# Reading an Antibody Interface, Mutation by Mutation

The target is a phage protein.

Target sequence: MKENKVITLIIGENEINFEPNIIAYNSMINDMTMDNKIVPIVTYLRRIVWPASKAALDELLQIPGAAMQMVERVNAEYAPKLDIEIKN

Starting antibody Fv, heavy chain (HC) and light chain (LC), each numbered sequentially from its first residue: VH: EVQLVESGGGLVQPGGSLRLSCAASGFTDNYRFYHWVRQAPGKGLEWVAYISTALAYTSYADSVKGRFTISADTSKNTAYLQMNSLRAEDTAVYYCAREKIVFIPGGPISDTSFIAYWGQGTLVTVSS VL: DIQMTQSPSSLSASVGDRVTITCRASQSIGNKLAWYQQKPGKAPKLLIYSASNLHSGVPSRFSGSRSGTDFTLTISSLQPEDFATYYCQQTDSLRSTFGQGTKVEIK

A model of the two together, with the target as the first chain:
Amino acid sequence: MKENKVITLIIGENEINFEPNIIAYNSMINDMTMDNKIVPIVTYLRRIVWPASKAALDELLQIPGAAMQMVERVNAEYAPKLDIEIKN
Amino acid sequence: EVQLVESGGGLVQPGGSLRLSCAASGFTDNYRFYHWVRQAPGKGLEWVAYISTALAYTSYADSVKGRFTISADTSKNTAYLQMNSLRAEDTAVYYCAREKIVFIPGGPISDTSFIAYWGQGTLVTVSS
Amino acid sequence: DIQMTQSPSSLSASVGDRVTITCRASQSIGNKLAWYQQKPGKAPKLLIYSASNLHSGVPSRFSGSRSGTDFTLTISSLQPEDFATYYCQQTDSLRSTFGQGTKVEIK
Repeated sequence: MKENKVITLIIGENEINFEPNIIAYNSMINDMTMDNKIVPIVTYLRRIVWPASKAALDELLQIPGAAMQMVERVNAEYAPKLDIEIKN
Repeated sequence: EVQLVESGGGLVQPGGSLRLSCAASGFTDNYRFYHWVRQAPGKGLEWVAYISTALAYTSYADSVKGRFTISADTSKNTAYLQMNSLRAEDTAVYYCAREKIVFIPGGPISDTSFIAYWGQGTLVTVSS
Repeated sequence: DIQMTQSPSSLSASVGDRVTITCRASQSIGNKLAWYQQKPGKAPKLLIYSASNLHSGVPSRFSGSRSGTDFTLTISSLQPEDFATYYCQQTDSLRSTFGQGTKVEIK
């Protein structure tokens, strides 16, 4: 079993643990349309959250804009920018 | 008042490079979905590139793939378009655009999104 | 990529006329289509999103509708400020595409 990075967010009183994986991330991107971004993001976050953090996540997701803010912070760690150059 | 201001356009020879900037100000949301859209003189709109820092995702039109790179610096509220290996057909006004997300009634789970905000455009001319 | 075929490419009309512009998608996109107005030397301005929803501040003489993959922008009574070029955009893909545009000119 490959070691997955655990990403912990502190949001007010809540500690939310996520364990992202590439299958879930790719599914989020593949399900996304220009007009429908929040549903795929919520689905992704619920798919990668630790069971113990699920209740707290569901509560936070009732806040407008929370899903977008959480996924941005998760992806900053999980899918960081690479310094890619083409060799000539 | 929300605003997008492009800069970095100019005259360049074929094969040259330019970097366009799009400075965003007055936005209170963190939905940083940026597009570059170009319009050749007398022609229609052509989508060029897309970035979402939240999704860690970029996408490009086939006509620019491999030559152009979209990026963003969230700390500066600025998106960029690095244009390399420029060709005459890249001559256009380049618009920066940003999406607005509207939540559909019944909670934050549903949304719709559209390009609501446009800059003034910056002219790129690729000529010998 | 999803192709957007817009018609007519241009039209001439008088103030007060009812103007209809059509956009056809190459595949099903639901209601995921936007309409833009562009005046010479200006950036595009959003008119309609999700096929039929008027953007804030847009006059009620503008309306949008959908029948299958055919989308229509209607201006019920053309005003002098409505002479412009109009574009549709499919919003069903992150790789968005625009129609070729319709120029509305003074008759």

None of the binders discussed here has been made or tested in the laboratory; the structures and the effects on binding are all computed predictions.

## CDR-H3 against target residues 35 to 38

The first design carries HC D111N/T112K and LC S96T. In the starting antibody, the template here, HC D111 lies against target N36, K37 and I38, and its side chain hydrogen-bonds to the backbone of K37 and I38. HC T112 only grazes D35, and LC S96 only grazes M34. Given these mutations, the model would expect improved binding, so this design becomes the template. HC N111 keeps the backbone hydrogen bonds and adds one to N36, HC K112 forms a salt bridge with D35, and LC T96 now rests on M34. Pairing lysine with an acidic residue is a plausible benefit, but the three mutations arrive together and their shares can't be separated.

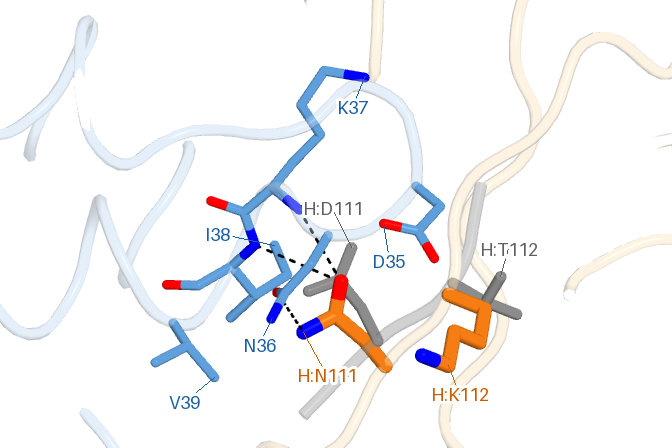
HC D111N and T112K beside target residues D35, N36, K37, I38 and V39, with the old side chains in gray, the new ones in orange and the target in blue. Dashes in these pictures mark polar contacts in a single prediction; some don't hold up in repeat predictions, and the text doesn't count them.

The next design combines HC Y57F/N111Y. HC Y57 sits in CDR-H2 against target I29, while HC N111 makes the hydrogen bonds just described and touches I38. Computationally, the binder carrying both mutations bound unfavorably compared with the template, which is kept. HC F57 still covers I29, but HC Y111 retains only the I38 contact. HC Y31 reaches I38 and G65 in compensation, while HC A56 loses its backbone hydrogen bond to Y25. The missing polar contacts at position 111 probably matter, though the pair was not split.

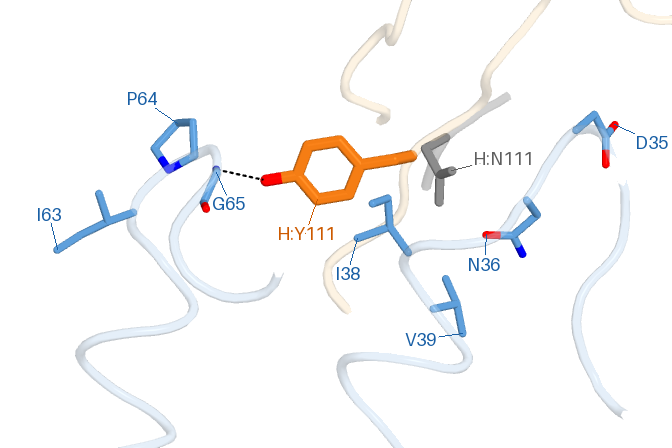
HC N111Y beside target residues D35, N36, I38, V39, I63, P64 and G65.

Now take HC F33W/N111D/K112S. In the template, HC F33 packs against target K37 and M68, HC N111 bonds to N36 and to the backbone of K37 and I38, and HC K112 pairs with D35. If this design goes ahead, the template is predicted to be the better binder of the target, and it stays in place. HC W33 holds the same neighbors. HC D111 keeps its backbone hydrogen bonds but loses the one to N36, and HC S112 merely grazes D35. A likely contributor is the lost charge pair, since serine is neutral, but the tryptophan can't be excluded.

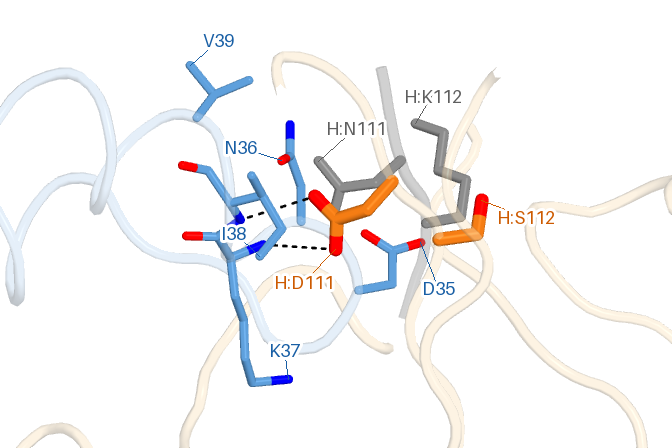
HC N111D and K112S beside target residues D35, N36, K37, I38 and V39.

## From CDR-H1 and CDR-H2 across to the light chain

HC Y31G/S113G strips two side chains. HC Y31, in CDR-H1, leans on target M68; HC S113, in CDR-H3, packs against D35 and shares a backbone-to-backbone hydrogen bond with it. According to the prediction, this pair makes the binder far worse at holding the target, and the template is unchanged. The model no longer places the binder with confidence, so there are no new contacts to interpret. Glycine offers no side chain for packing and makes a loop more flexible, which may be the cause; which glycine hurts more is unknown.

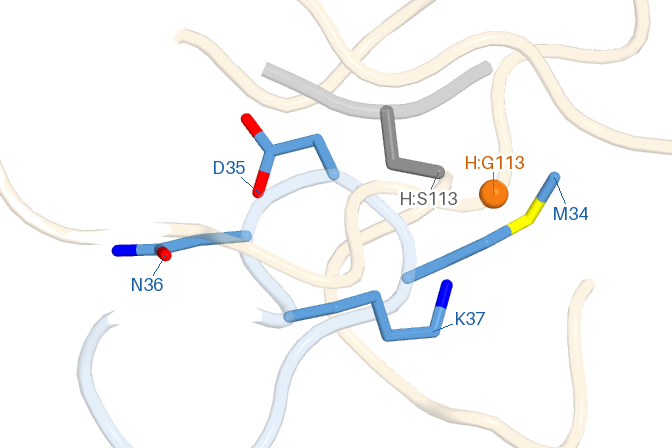
HC S113G, laid onto the earlier design's pose, beside target residues M34, D35, N36 and K37.

The following design pairs HC L55F with LC K32Y. HC L55 sits in CDR-H2, where its backbone hydrogen-bonds to target Y25 and its side chain packs among M28, M32 and I41. LC K32, in CDR-L1, lies against T33 and D35. The predicted binding verdict is much worsened, and the template carries on. HC F55 keeps the Y25 bond and touches M32, I41 and K37, but no longer M28. LC Y32 still meets D35, without lysine's positive charge. These modest changes don't fully explain so large a predicted drop.

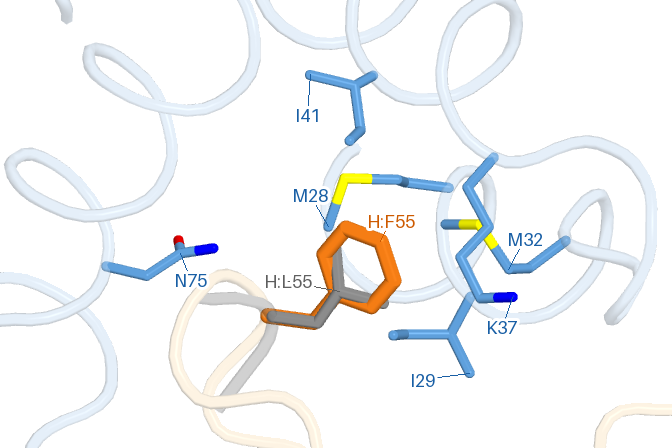
HC L55F beside target residues M28, I29, M32, K37, I41 and N75.

HC I101L comes with LC L94I. HC I101, in CDR-H3, packs on target K37 and I38; LC L94, in CDR-L3, packs on M32. The predicted interface is likely about equal to that of the template, which is retained. Both new residues hold the same neighbors as the old ones, and HC F103 additionally reaches P64 and G65. Leucine and isoleucine are similar in size and equally nonpolar, so a near-neutral result is unsurprising.

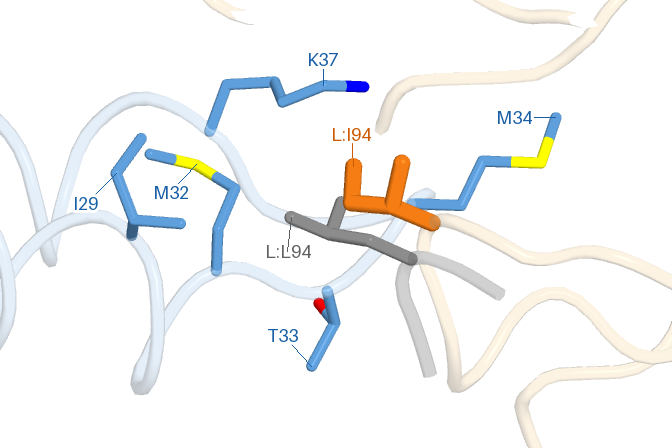
LC L94I beside target residues I29, M32, T33, M34 and K37.

HC Y31H and LC N31S follow. HC Y31 again covers target M68, while LC N31 makes only a glancing contact with D35. Given this pair, the model would expect binding that is essentially unaltered, and the template is not replaced. HC H31 still packs on M68; LC S31 has no steady contact with the target. Histidine keeps an aromatic ring, which probably preserves the M68 contact, and LC N31 had little contact to lose.

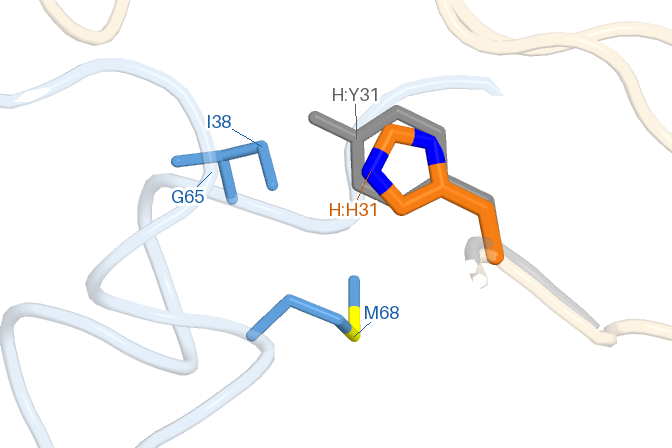
HC Y31H beside target residues I38, G65 and M68.

## CDR-H1, the CDR-H3 stem and CDR-L3

Next, HC F33M/I109Q. HC F33 packs on target K37 and M68, and HC I109 sits against I38, V39 and V42. Computationally, the binder carrying both bound favorably compared with the template, and it takes over that role. Yet its contacts look thinner: HC M33 touches K37 but not M68, and HC Q109 keeps only V42. HC F103 gains P64. The listed contacts don't explain the predicted gain, nor do they show which mutation brings it.

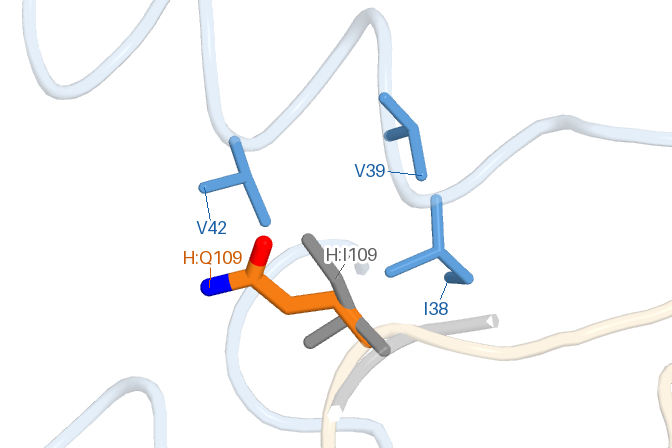
HC I109Q beside target residues I38, V39 and V42.

HC N30S/N111L returns to position 111. HC N30 barely reaches target E72, whereas HC N111 bonds to N36 and the backbone of K37 and I38 while packing on I38. If this design goes ahead, the template is predicted to be the better binder by a wide margin, and it remains. HC S30 moves onto Q69, and HC L111 keeps only I38. HC F103 also loses I38 and P64. Leucine's side chain can't form hydrogen bonds, so the lost polar contacts are a reasonable suspect, with HC N30S as a possible accomplice.

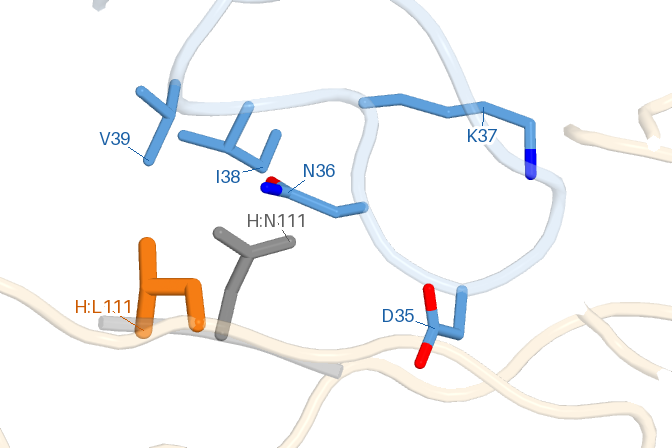
HC N111L beside target residues D35, N36, K37, I38 and V39.

HC S113T is combined with LC L94F. HC S113 packs on target D35 and shares a backbone hydrogen bond with it; LC L94 packs on M32. According to the prediction, the pair makes the binder far worse at holding the target, so the template is untouched. HC T113 nevertheless preserves both D35 contacts, and LC F94 keeps M32 while adding K37. HC A54 loses M68. Both new side chains are larger, which may strain the fit, but the contacts themselves don't account for the size of the drop.

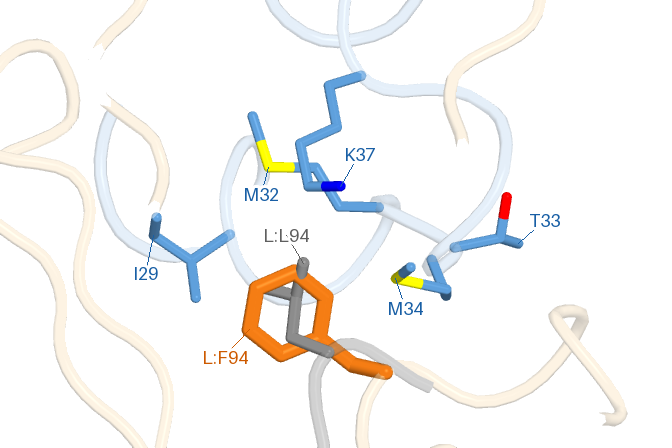
LC L94F beside target residues I29, M32, T33, M34 and K37.

HC S113R and LC T96S come together next. HC S113 has the D35 contacts just described, and LC T96 packs on target M34. The predicted binding verdict is strongly worsened, leaving the template as before. The model finds no dependable placement for this binder, so neither new residue can be assigned a contact. Arginine is much bulkier than serine and may simply not fit, though the loss of threonine's methyl group on the light chain was not tested separately.

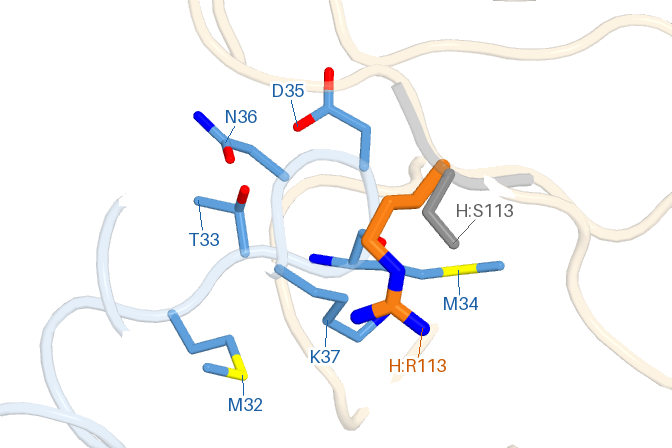
HC S113R, laid onto the earlier design's pose, beside target residues M32, T33, M34, D35, N36 and K37.

## The CDR-H3 tip and the CDR-H2 patch

HC I101F/P108Y changes two CDR-H3 positions. In the current template HC I101 packs on target I38, and HC P108 packs on Q62. The predicted interface is likely worse than that of the template, which is kept. HC F101 shifts to K37 and M68, leaving I38, and HC Y108 has no lasting contact. HC N111 also loses its bond to N36, although HC S113 gains hydrogen bonds to K37 and the backbone of M34. The larger aromatic rings may disturb the loop's fit, but the two effects are entangled.

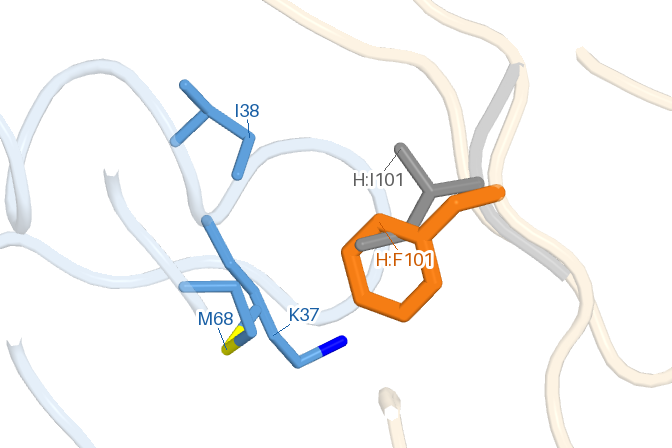
HC I101F beside target residues K37, I38 and M68.

HC L55I joins LC D92T. HC L55 has its backbone bond to target Y25 and its packing on M28, M32 and I41; LC D92 hovers near M32, T33 and M34 without firm contact. Given these mutations, the model would expect diminished binding, and the template stands. HC I55 keeps every one of those contacts and adds I29. LC T92 is as loosely placed as its predecessor, while LC K32 gains a salt bridge with D35. On contacts alone this design looks sound, so the predicted loss is unexplained.

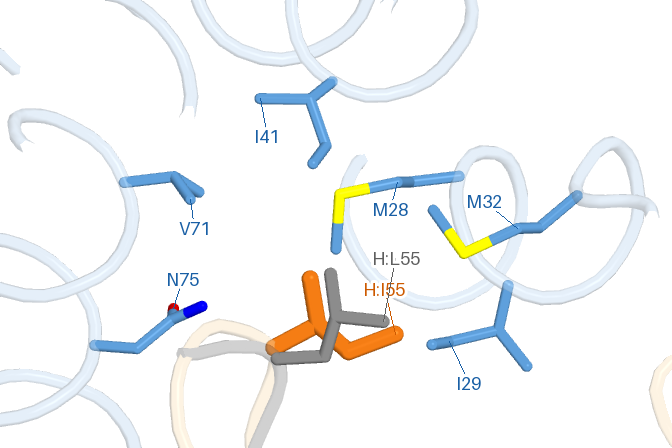
HC L55I beside target residues M28, I29, M32, I41, V71 and N75.

HC P108L/N111I is joined by LC L94Y. HC P108 covers target Q62, HC N111 supplies the hydrogen bonds to N36 and the backbone of K37 and I38, and LC L94 packs on M32. Computationally, this binder bound far less favorably than the template, which continues. Its placement is too uncertain for contacts to be read. Isoleucine can't make asparagine's side-chain hydrogen bonds, which may be part of the problem; the other two mutations could contribute as well.

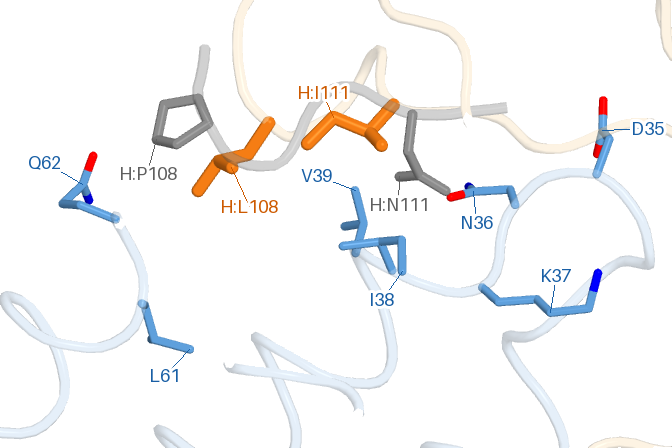
HC N111I and P108L beside target residues D35, N36, K37, I38, V39, L61 and Q62.

HC H35L/A54R/Y57I reworks the heavy chain's CDR-H1 and CDR-H2. HC H35 packs on target M34. HC A54 nestles against M68 and E72, with a backbone hydrogen bond to N75, and HC Y57 covers I29. If this design goes ahead, the template is predicted to be much the better binder, and it is retained. Again no reliable pose emerges. Arginine could in principle attract E72, but it is far larger than alanine, so crowding is one possible reason among three simultaneous mutations.

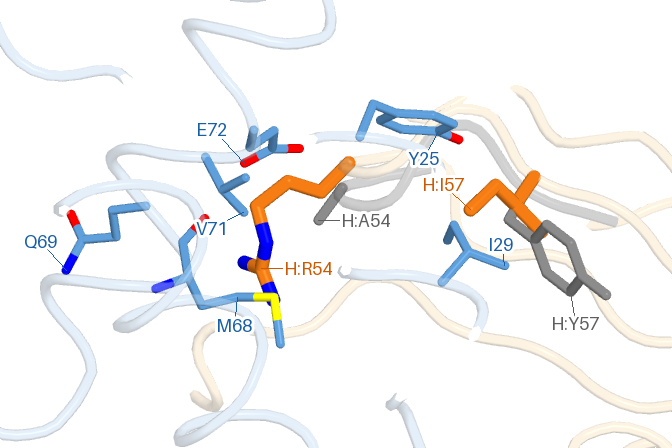
HC A54R and Y57I, laid onto the earlier design's pose, beside target residues Y25, I29, M68, Q69, V71 and E72.

HC E99L is paired with LC T91I. HC E99 packs on target M34 and forms a salt bridge with K37; LC T91 packs on M34 and shares backbone hydrogen bonds with M34 and D35. According to the prediction, the pair makes the binder far worse at holding the target, and the template persists. The model can't settle on a pose. Leucine has no charge to offer K37, a likely handicap, but the light-chain mutation may share the blame.

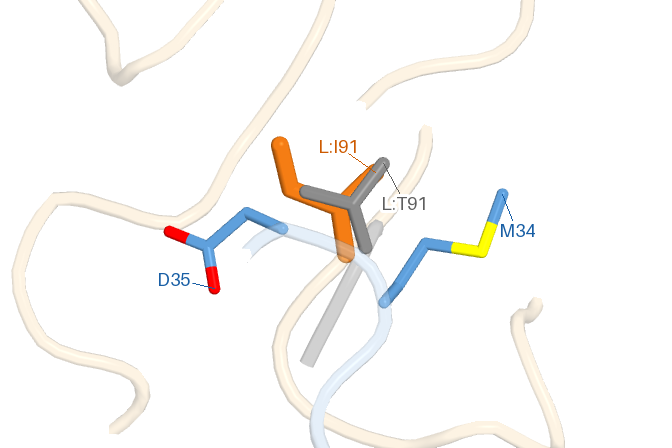
LC T91I beside target residues M34 and D35.

## CDR-H3 at I38, with CDR-L3 at M34

HC I101L reappears, now with LC D92Y. HC I101 packs on target I38, and LC D92 only skims M32, T33 and M34. The predicted binding verdict is improved, and this design becomes the template. HC L101 touches K37 as well as I38, LC Y92 gains a backbone-to-backbone hydrogen bond with M34, and LC K32 forms a salt bridge with D35. HC H35 loses M34. These added contacts fit the predicted gain, but they don't divide the credit between the mutations.

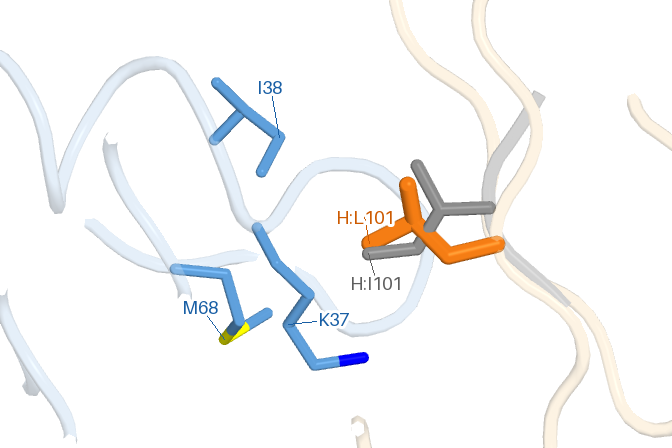
HC I101L beside target residues K37, I38 and M68.

HC L101G/F103I alters neighboring parts of the same loop. HC L101 packs on target K37 and I38, while HC F103 covers I38, P64 and G65. The predicted interface is likely worse than that of the template, which is kept. HC G101 has no steady contact, and HC I103 only brushes P64. HC N111 also loses its contacts with N36 and its bond to the backbone of K37. Less nonpolar surface is the probable reason, with both mutations reducing it.

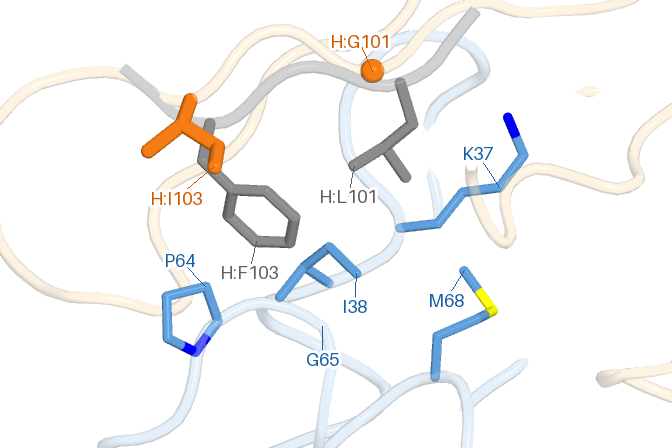
HC L101G and F103I beside target residues K37, I38, P64, G65 and M68.

The overall best is therefore the design that introduced HC I101L and LC D92Y. It also carries HC F33M/I109Q/D111N/T112K and LC S96T, and it is predicted to bind far better than the starting antibody.

Final sequence: VH: EVQLVESGGGLVQPGGSLRLSCAASGFTDNYRMYHWVRQAPGKGLEWVAYISTALAYTSYADSVKGRFTISADTSKNTAYLQMNSLRAEDTAVYYCAREKLVFIPGGPQSNKSFIAYWGQGTLVTVSS VL: DIQMTQSPSSLSASVGDRVTITCRASQSIGNKLAWYQQKPGKAPKLLIYSASNLHSGVPSRFSGSRSGTDFTLTISSLQPEDFATYYCQQTYSLRTTFGQGTKVEIK

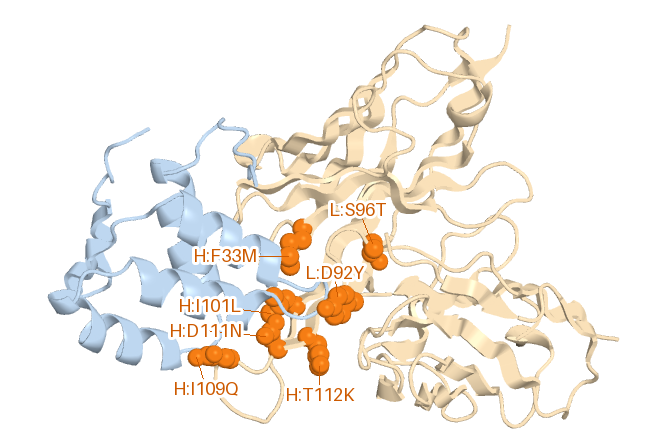
The whole final complex, with the target in pale blue, the binder in pale orange and the side chains that differ from the start shown as orange spheres.

## What this target favors in a binder

The predictions favor a CDR-H3 that is polar where it meets target residues 35 to 38. HC 111 appears to want asparagine, able to bond to N36 and to the backbone of K37 and I38. Designs with tyrosine, leucine, isoleucine or a return to aspartate there all fared worse, though always alongside other mutations. HC 113 appears to want serine: glycine, threonine and arginine each appeared in a much weaker predicted binder, again never alone.

Charge should complement the target. HC E99 faces K37, HC R32 faces E72, and a lysine suits D35. HC K112 makes that last pairing when first introduced; in the final model LC K32 makes it instead. HC R32 was never varied, so its importance is only inferred.

Around this polar center, the predictions favor nonpolar side chains of moderate size. Leucine or isoleucine suits HC 101, against I38, and LC 94, against M32; larger aromatics there came with losses. Leucine is the safest choice at HC 55, phenylalanine at HC 103, and an aromatic ring at HC 31 over M68. Methionine at HC 33 and glutamine at HC 109 came with a gain that the contacts don't explain.

What to avoid, then, is bulk at HC 113 and probably at HC 54, glycine at contact positions, and nonpolar replacements for HC N111 or HC E99. Preserved contacts are no guarantee either: HC L55I kept all of its own, and its design was still predicted to be weaker.